# Editing a minibinder against a Sulfobacillus DoxA domain protein

The target is the thiosulphate:quinone oxidoreductase small subunit DoxA domain-containing protein from Sulfobacillus.

Target sequence, possibly a single domain: MQVQREVRQPAKAAVLKKQSIGMLIVAMFLTLWAYQFEHHGLWGKLVNYNKAPKLVLTGTTVSPHTLNLAVYRPNGPDTYGNFVVEVTVQGTTESTPAEVWGPKQLAAVNPSAIHNKYFFQKVSEGPWGFVVPLSAQATIQLPLSPAAQAKLQGQSQAVVTVEDVSGLKWQTTVPVK

Starting binder sequence: SPFDPADKRRMFELIERLQEAGDDPDLDDVLELIRLMRRNGVSHQLLQKIYEVMNQGSLEEKQAFLEFLREFVRSQ

Here is the predicted structure of the unmutated complex.
Amino acid sequence: MQVQREVRQPAKAAVLKKQSIGMLIVAMFLTLWAYQFEHHGLWGKLVNYNKAPKLVLTGTTVSPHTLNLAVYRPNGPDTYGNFVVEVTVQGTTESTPAEVWGPKQLAAVNPSAIHNKYFFQKVSEGPWGFVVPLSAQATIQLPLSPAAQAKLQGQSQAVVTVEDVSGLKWQTTVPVK
Amino acid sequence: SPFDPADKRRMFELIERLQEAGDDPDLDDVLELIRLMRRNGVSHQLLQKIYEVMNQGSLEEKQAFLEFLREFVRSQ
Repeated sequence: MQVQREVRQPAKAAVLKKQSIGMLIVAMFLTLWAYQFEHHGLWGKLVNYNKAPKLVLTGTTVSPHTLNLAVYRPNGPDTYGNFVVEVTVQGTTESTPAEVWGPKQLAAVNPSAIHNKYFFQKVSEGPWGFVVPLSAQATIQLPLSPAAQAKLQGQSQAVVTVEDVSGLKWQTTVPVK
Repeated sequence: SPFDPADKRRMFELIERLQEAGDDPDLDDVLELIRLMRRNGVSHQLLQKIYEVMNQGSLEEKQAFLEFLREFVRSQ
């Protein structure tokens, strides 16, 4: 009767499992690291010295049919784009917004309504809103619904609020034309 | 400090649902996961990365990242 010598050592099976887990972890880190490099240049790393991004909304205007949202990202980590997931406009005498653009409404913005200042650092659409990479500066034309136009009629000023996916908010108060 | 135990349980549930969704994650599930993590002190960088991967990642990237998140939450 033949004795099989093919009994696998239990330690060898455990070593293979550890190697498989280690390869998954390495693949994840390499994927995240490569994704980071593809979206950030060396200059972005050199100017990036704050933990939290900031958005500057200077130049934002409210016209009769359009919110012309100006955004500029001067700082923050270069390891990610800053996703904007909500924009609101509200007359200063009102208790509720005239218009709210959530992730789906922001993702539906016509690309031709995004006017980027720079060729390489661009605000762009994602499936669930728009992203503001480091140094990007743009104006985004957001059409006002007829209901929002009516609510803003007779207001002298409006507050425009921008919220990113991490819950940071930026506001500006602008005249209503 | 450690994550709130109820929030941890909900995070695991959301991660499991997102894994089962494959390449078609539910936006509401992603936003709830982010809100829970933010409430528990997770960095802005990780919160943005969660959204970015679930929004723009390949199926393989999504799945690998969700395994990382499960282990991350478990260690908290």

All structures and binding outcomes here are predictions drawn from a modelled interface, not measurements.

## Helix 3 and the loop leading into it

Round 1 makes the binder edits Y51H/E52Y and is predicted to bind worse than the starting design, which remains the incumbent, the best design so far. Binder Y51 lies against target F83, V85, W128 and V165 and hydrogen-bonds to the W128 backbone, while binder E52 rests on target F83. Histidine is smaller and more polar than tyrosine and probably fills this hydrophobic patch less well. However, the variant cannot be placed reliably on the target, and either edit could be responsible.

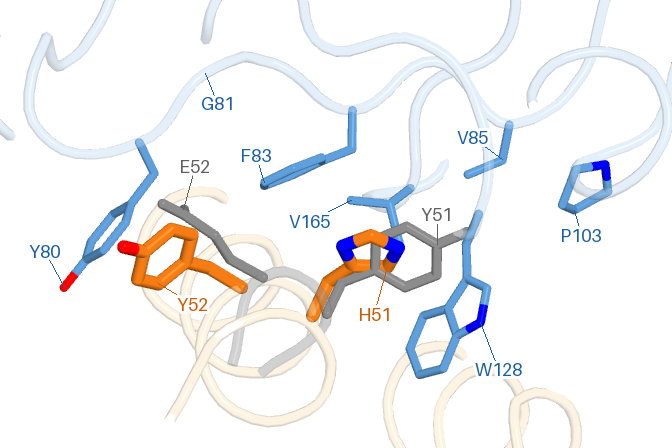
Y51H/E52Y, with old side chains in gray, new ones in orange, and target residues including F83, V85, W128 and V165 in blue. These views use one predicted model apiece and draw its polar contacts as dashes; the discussion ignores those that don't recur across predictions.

Round 2 introduces H44N/M54A/R74E, and the modelled interface improves. Binder H44 touches target A52, S166 and L168 and hydrogen-bonds to S166, whereas N44 keeps only the packing against S166. Binder A54 still reaches target W128, as the methionine did, and position 74 in helix 4 has no lasting target contact before or after. Binder Q56 newly meets target F83. Smaller side chains may let helix 3 settle more comfortably, but no single edit can take the credit. All three enter the incumbent.

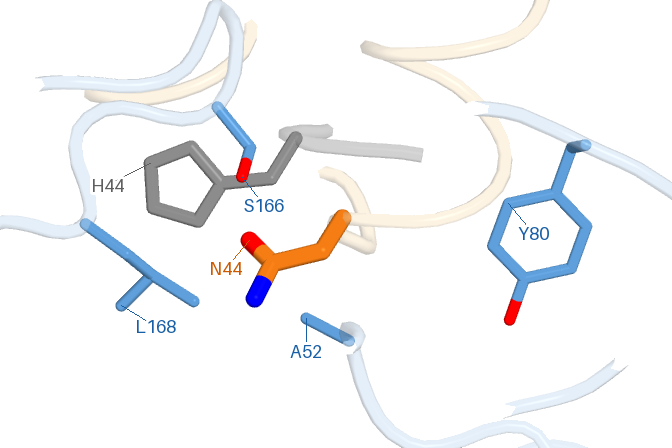
H44N beside target A52, Y80, S166 and L168.

Round 3 tests E52Y alone, which is computed to be unfavorable. Like the glutamate, the tyrosine lies on target F83, but the binder shifts. Its Q48 and K49 gain packing against target N82 and Y80, respectively, while its Q56 leaves target F83. The ring may fit only by displacing the helix, so added contacts need not mean a better interface. The incumbent keeps E52.

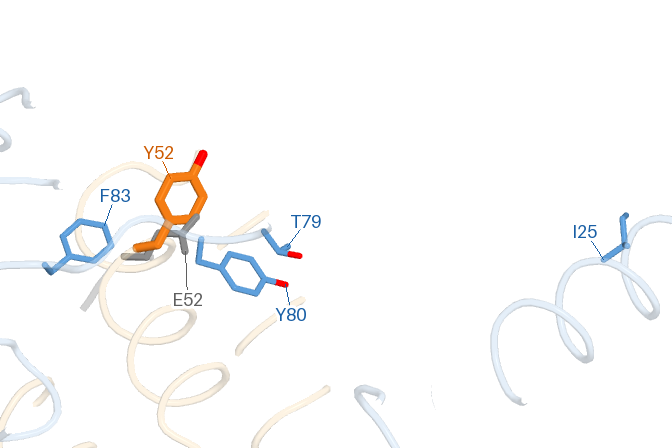
E52Y with target I25, T79, Y80 and F83.

Round 4, K49Y/E52W/N55V, is predicted to be very harmful and is discarded. In the incumbent, K49 has no persistent partner, E52 touches target F83, and N55 sits against target P127 and W128. No dependable binding arrangement emerges for the variant. Two new aromatic rings may crowd this face, and valine, which branches close to the backbone, is generally a poor fit for helices.

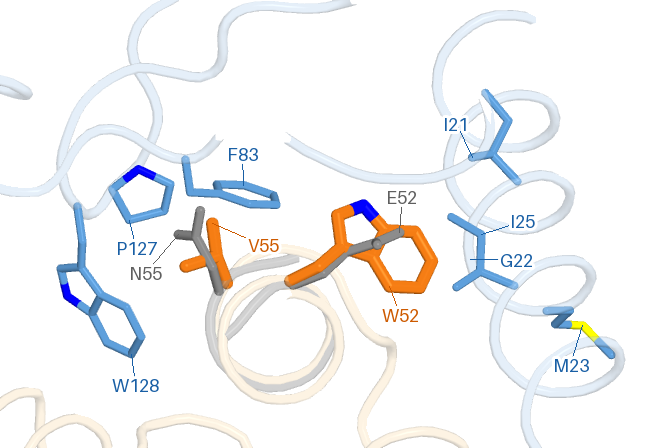
N55V and E52W laid onto the earlier design's pose, near target F83, P127 and W128.

Round 5 combines L46I/E52Y, and the modelled interface deteriorates sharply. Binder position 46 makes no steady contact as either residue. Binder Y52 now touches target Y80 as well as F83, and the pose moves again. Binder N44 gains a hydrogen bond to target S166 and binder K49 reaches target Y80, but binder Q48 and Q56 lose target Y80 and F83, respectively. Since E52Y alone costs less, L46I seems to add to the damage, perhaps because its branching disturbs helix 3. Neither edit is kept.

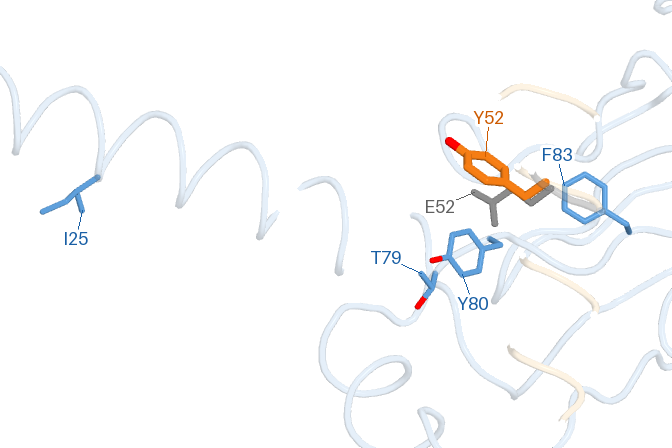
E52Y in this variant, shown with target I25, T79, Y80 and F83.

Round 6 makes the single edit S43L and is predicted to bind far worse. Binder S43, in the loop just before helix 3, has no regular contact with the target, yet the variant finds no reliable pose. The contacts do not explain this. Serine often caps the start of a helix by hydrogen-bonding to its backbone, something leucine cannot do, so the loss may be structural. S43 stays.

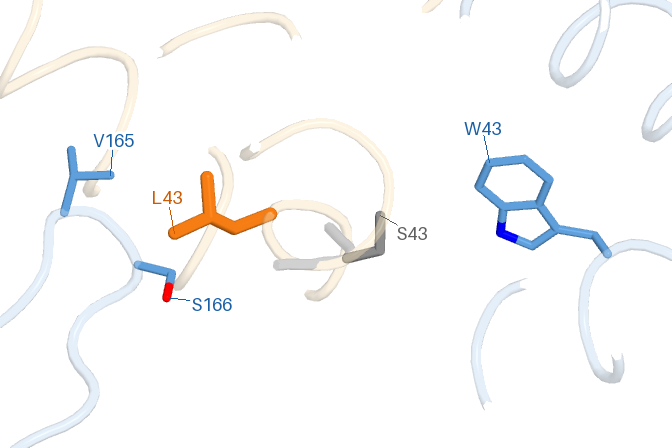
S43L superimposed on the earlier design's pose, with target W43, V165 and S166.

Round 7 brings Q19E/K49R, which is computed to be favorable and becomes the incumbent. Neither binder position, 19 in helix 1 or 49 in helix 3, steadily touches the target before or after. Altered surface charge or helix stability could matter, but the contacts offer no explanation.

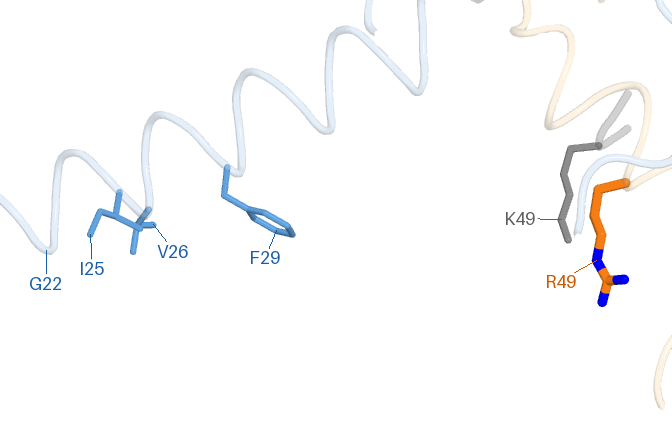
K49R with target G22, I25, V26 and F29.

## Where helices 2 and 3 meet the target

In round 8, N44H/Y51L is predicted to be strongly harmful, and the incumbent stands. Binder N44 now lies against target Y80 and S166, with a backbone hydrogen bond to S166, and binder Y51 still occupies the patch around target W128. The variant has no trustworthy pose. Leucine is hydrophobic but lacks both the broad ring and the hydroxyl of tyrosine, a plausible cause. Restoring H44 also undoes part of round 2 and may contribute.

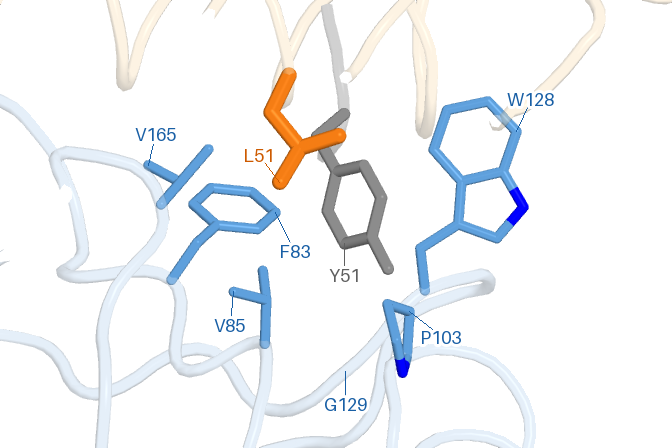
Y51L among target F83, V85, P103, W128, G129 and V165.

Round 9 tries R38Y/Q56Y and is predicted to bind much worse. In helix 2, binder R38 contacts target G167, whereas Y38 only grazes target S166. Binder Y56 keeps the glutamine's contact with target F83 and extends to P127 and V131. Target Y80 gains binder R49 but loses binder N44 and Q48. Losing the long, flexible arginine may outweigh the wider packing at position 56, though the pair does not separate these effects. Both edits are dropped.

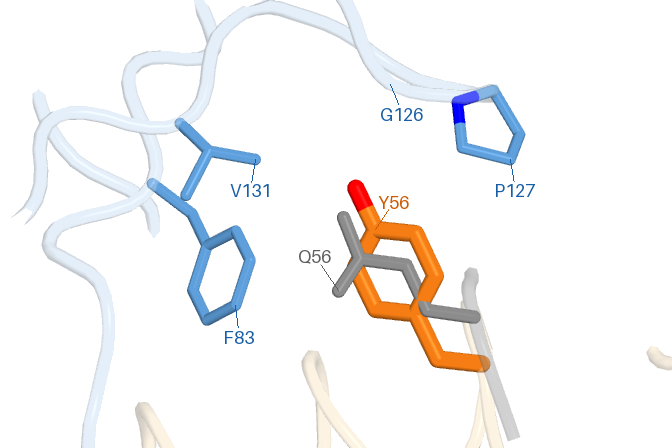
Q56Y next to target F83, G126, P127 and V131.

Round 10, Q48K/E52D, is computed to be highly unfavorable and is set aside. Binder Q48 sits against target Y80 and V165 and hydrogen-bonds to target N82, D164, S166 and the F83 backbone. Its amide can both donate and accept hydrogen bonds, while lysine can only donate. The shorter aspartate at position 52 may also fall short of target F83. Both ideas are inferences, since the variant's placement is uncertain.

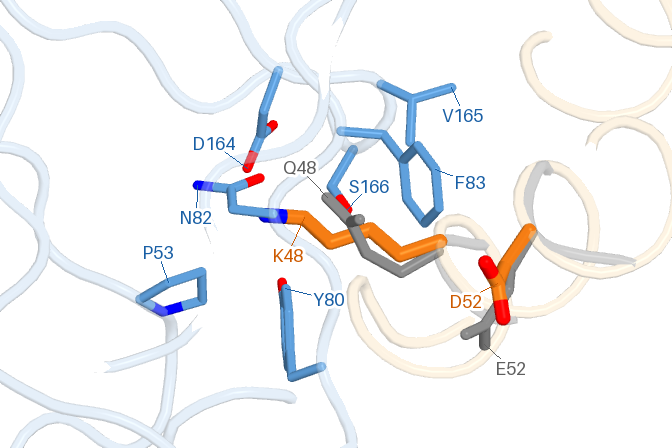
Q48K/E52D laid onto the earlier design's pose, with target residues including Y80, N82, F83, D164 and S166.

With S43Y/L47S in round 11, the modelled interface deteriorates greatly. Binder position 43 still has no steady partner, and S47 touches target S166 as L47 does. Binder Q48 gains packing against target N82, while binder N44 loses target Y80. These modest changes hardly explain so large a loss. Removing the possible helix cap, as in round 6, or the leucine's hydrophobic bulk could unsettle helix 3. The incumbent is unchanged.

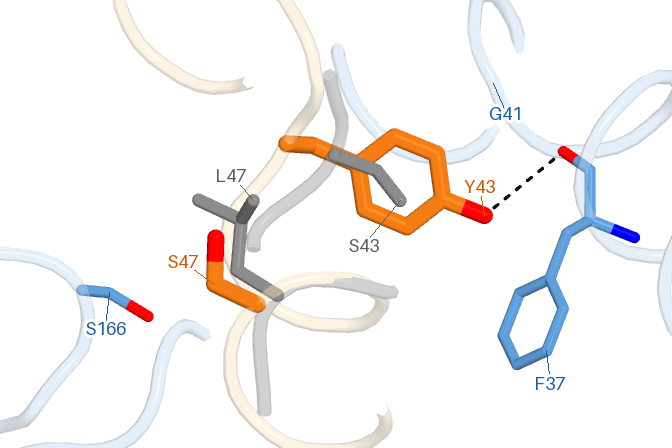
S43Y/L47S, with the old binder laid onto the new pose, near target F37, G41 and S166.

Round 12 makes P25S/L31Y/E52Q, which is predicted to bind far worse and is not retained. The binder's loop residue P25 rests on target W128, which serine scarcely reaches. Binder L31 only brushes target P103 and V165, whereas Y31 packs against target V85 and P103. Binder Q52 stays on target F83. Elsewhere, binder N44 loses target Y80, and binder Q48 loses its hydrogen bond to target N82. The new packing apparently cannot make up for disturbing the established contacts.

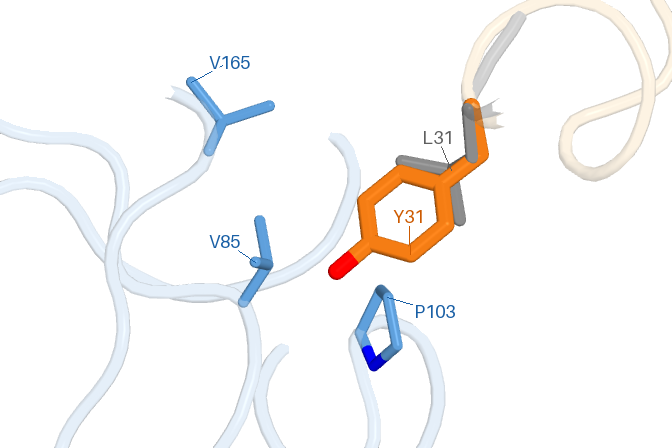
L31Y with target V85, P103 and V165, the old binder overlaid on the new pose.

Round 13 introduces I34L/L47W and is predicted to be very harmful. Binder I34 in helix 2 and L47 in helix 3 touch the adjacent target loop residues V165 and S166, respectively. The variant yields no convincing pose. Tryptophan may be too large for this close approach, and leucine's different branching could alter the fit at position 34. Both original residues remain.

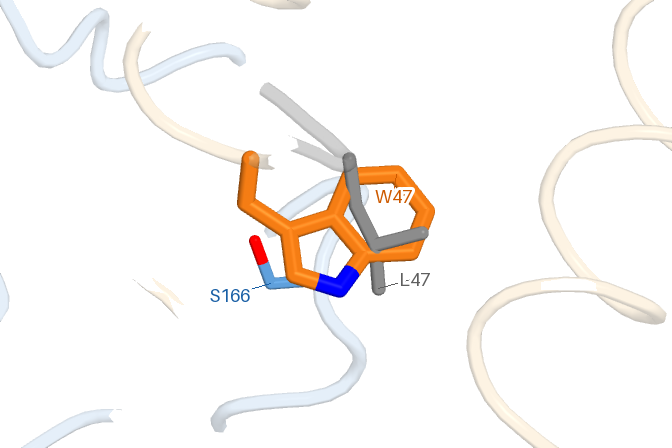
L47W placed on the earlier design's pose beside target S166.

## Helix 3 along target Y80 and F83

Round 14 tests Q48M by itself, and the edit is computed to be unfavorable. Methionine occupies much the same site as glutamine, touching target Y80, N82, F83, D164 and V165, but makes none of its hydrogen bonds. Binder N44 and Q56 also lose packing against target S166 and F83, respectively. Because the two side chains are similar in size, this suggests that the site needs polar partners as well as a good fit. Q48 is kept.

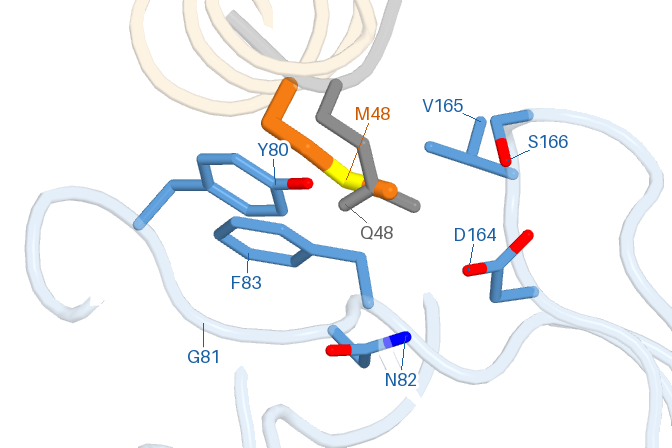
Q48M surrounded by target Y80, G81, N82, F83, D164, V165 and S166.

Round 15, F12L/L46F, is predicted to be helpful, and both edits are carried forward. Neither binder position 12 in helix 1 nor 46 in helix 3 holds a target contact in either design, so the contacts leave the gain unexplained. The exchange may improve the binder's own packing. Unlike the isoleucine of round 5, phenylalanine does not branch next to the backbone, although its effect cannot be separated from that of F12L.

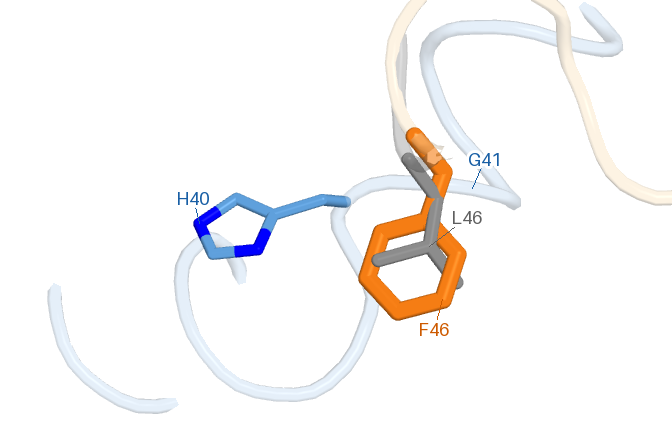
L46F near target H40 and G41, with the old binder laid onto the new pose.

Round 16 pairs L47F/Y51T, and the modelled interface deteriorates severely. Binder L47 contacts target S166, and binder Y51 spans target F83, V85, W128 and V165. The variant cannot be positioned with confidence. Threonine has a hydroxyl but is probably too short to cover that patch or reach the target's W128 backbone, while phenylalanine may crowd position 47. The incumbent holds.

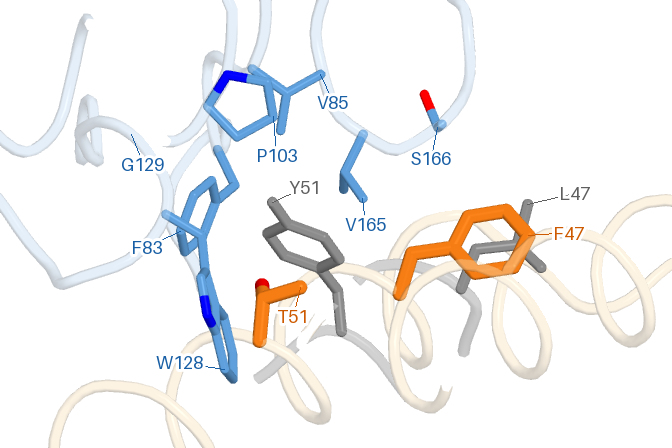
Y51T and L47F with target residues including F83, V85, W128, V165 and S166.

In round 17, Q45T/Q48I is predicted to bind much worse and is rejected. In the incumbent, Q45 hydrogen-bonds to target T79 and leans on target Y80, whereas T45 merely skims target K51. Binder I48 touches only target F83, without the glutamine's hydrogen bonds. The binder shifts, its N44 leaving target Y80 and its Q56 leaving target F83. As in round 14, lost polar contacts are a likely cause, perhaps compounded by two short, branched residues in the helix.

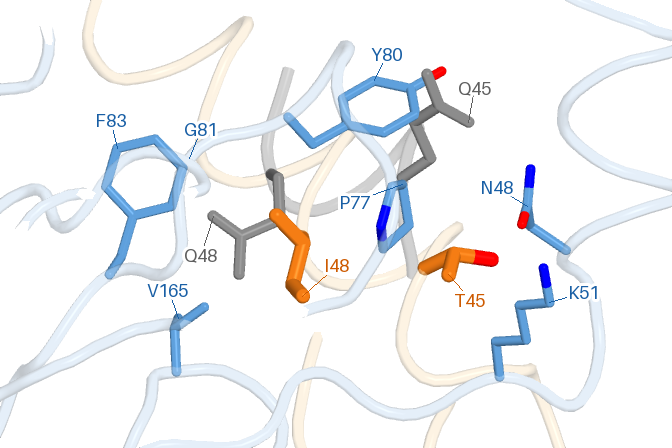
Q48I and Q45T with target residues including K51, Y80, F83 and V165.

Round 18 makes Q56F alone, and the modelled interface improves. Binder F56 retains the contact with target F83 and adds target G126, while binder N55 also comes to rest on target F83. A nonpolar ring plausibly covers this aromatic side chain and the nearby loop better than an amide does. The result hints that the loss in round 9 comes from R38Y, though the hydroxyl of Y56 could also matter. Q56F joins the incumbent.

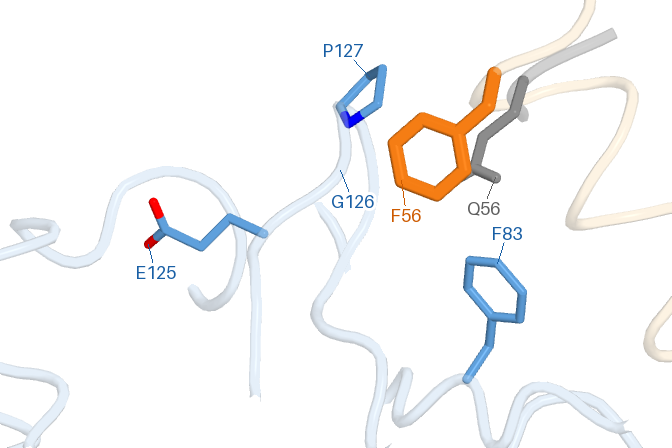
Q56F beside target F83, E125, G126 and P127.

## The whole interface

The best design overall carries F12L/Q19E/H44N/L46F/K49R/M54A/Q56F/R74E. It is predicted to bind far better than the starting design, and its interface is modelled with confidence.

Final binder sequence: SPFDPADKRRMLELIERLEEAGDDPDLDDVLELIRLMRRNGVSNQFLQRIYEVANFGSLEEKQAFLEFLREFVESQ

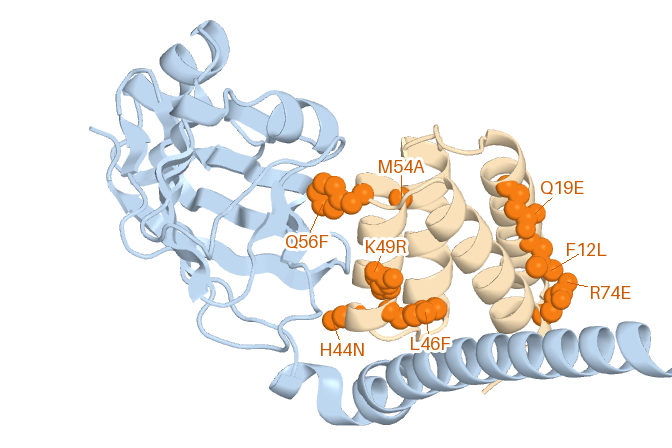
The final complex, with the target in pale blue, the binder in pale orange, and side chains that differ from the start as orange spheres.

The predictions favor a binder whose helix 3 offers an amide at position 48 and a tyrosine at 51. Binder Q48 hydrogen-bonds to target N82, D164 and the F83 backbone. Binder Y51 covers target F83, V85, W128 and V165 and bonds to the W128 backbone. Every variant replacing either fares worse, although only Q48 is tested alone. At binder position 56, phenylalanine against target F83 and G126 is the one improvement traceable to a single edit.

Around this center, binder P25, L27, V30, A54 and N55 gather about target W128. Binder I34, R38 and L47 meet the target's V165 to G167 stretch, and the polar N44 and Q45 of the binder lie against target Y80. The predictions also favor keeping serine at binder position 43, glutamate at 52 and, on evidence from combined edits only, a medium-sized hydrophobic residue at 47.

They argue against removing the hydrogen-bonding amide at binder position 48, shrinking 51, putting aromatic rings at 47 or 52, or adding bulk at 43. Positions with no steady target contact also deserve attention, since edits there move predicted binding in both directions.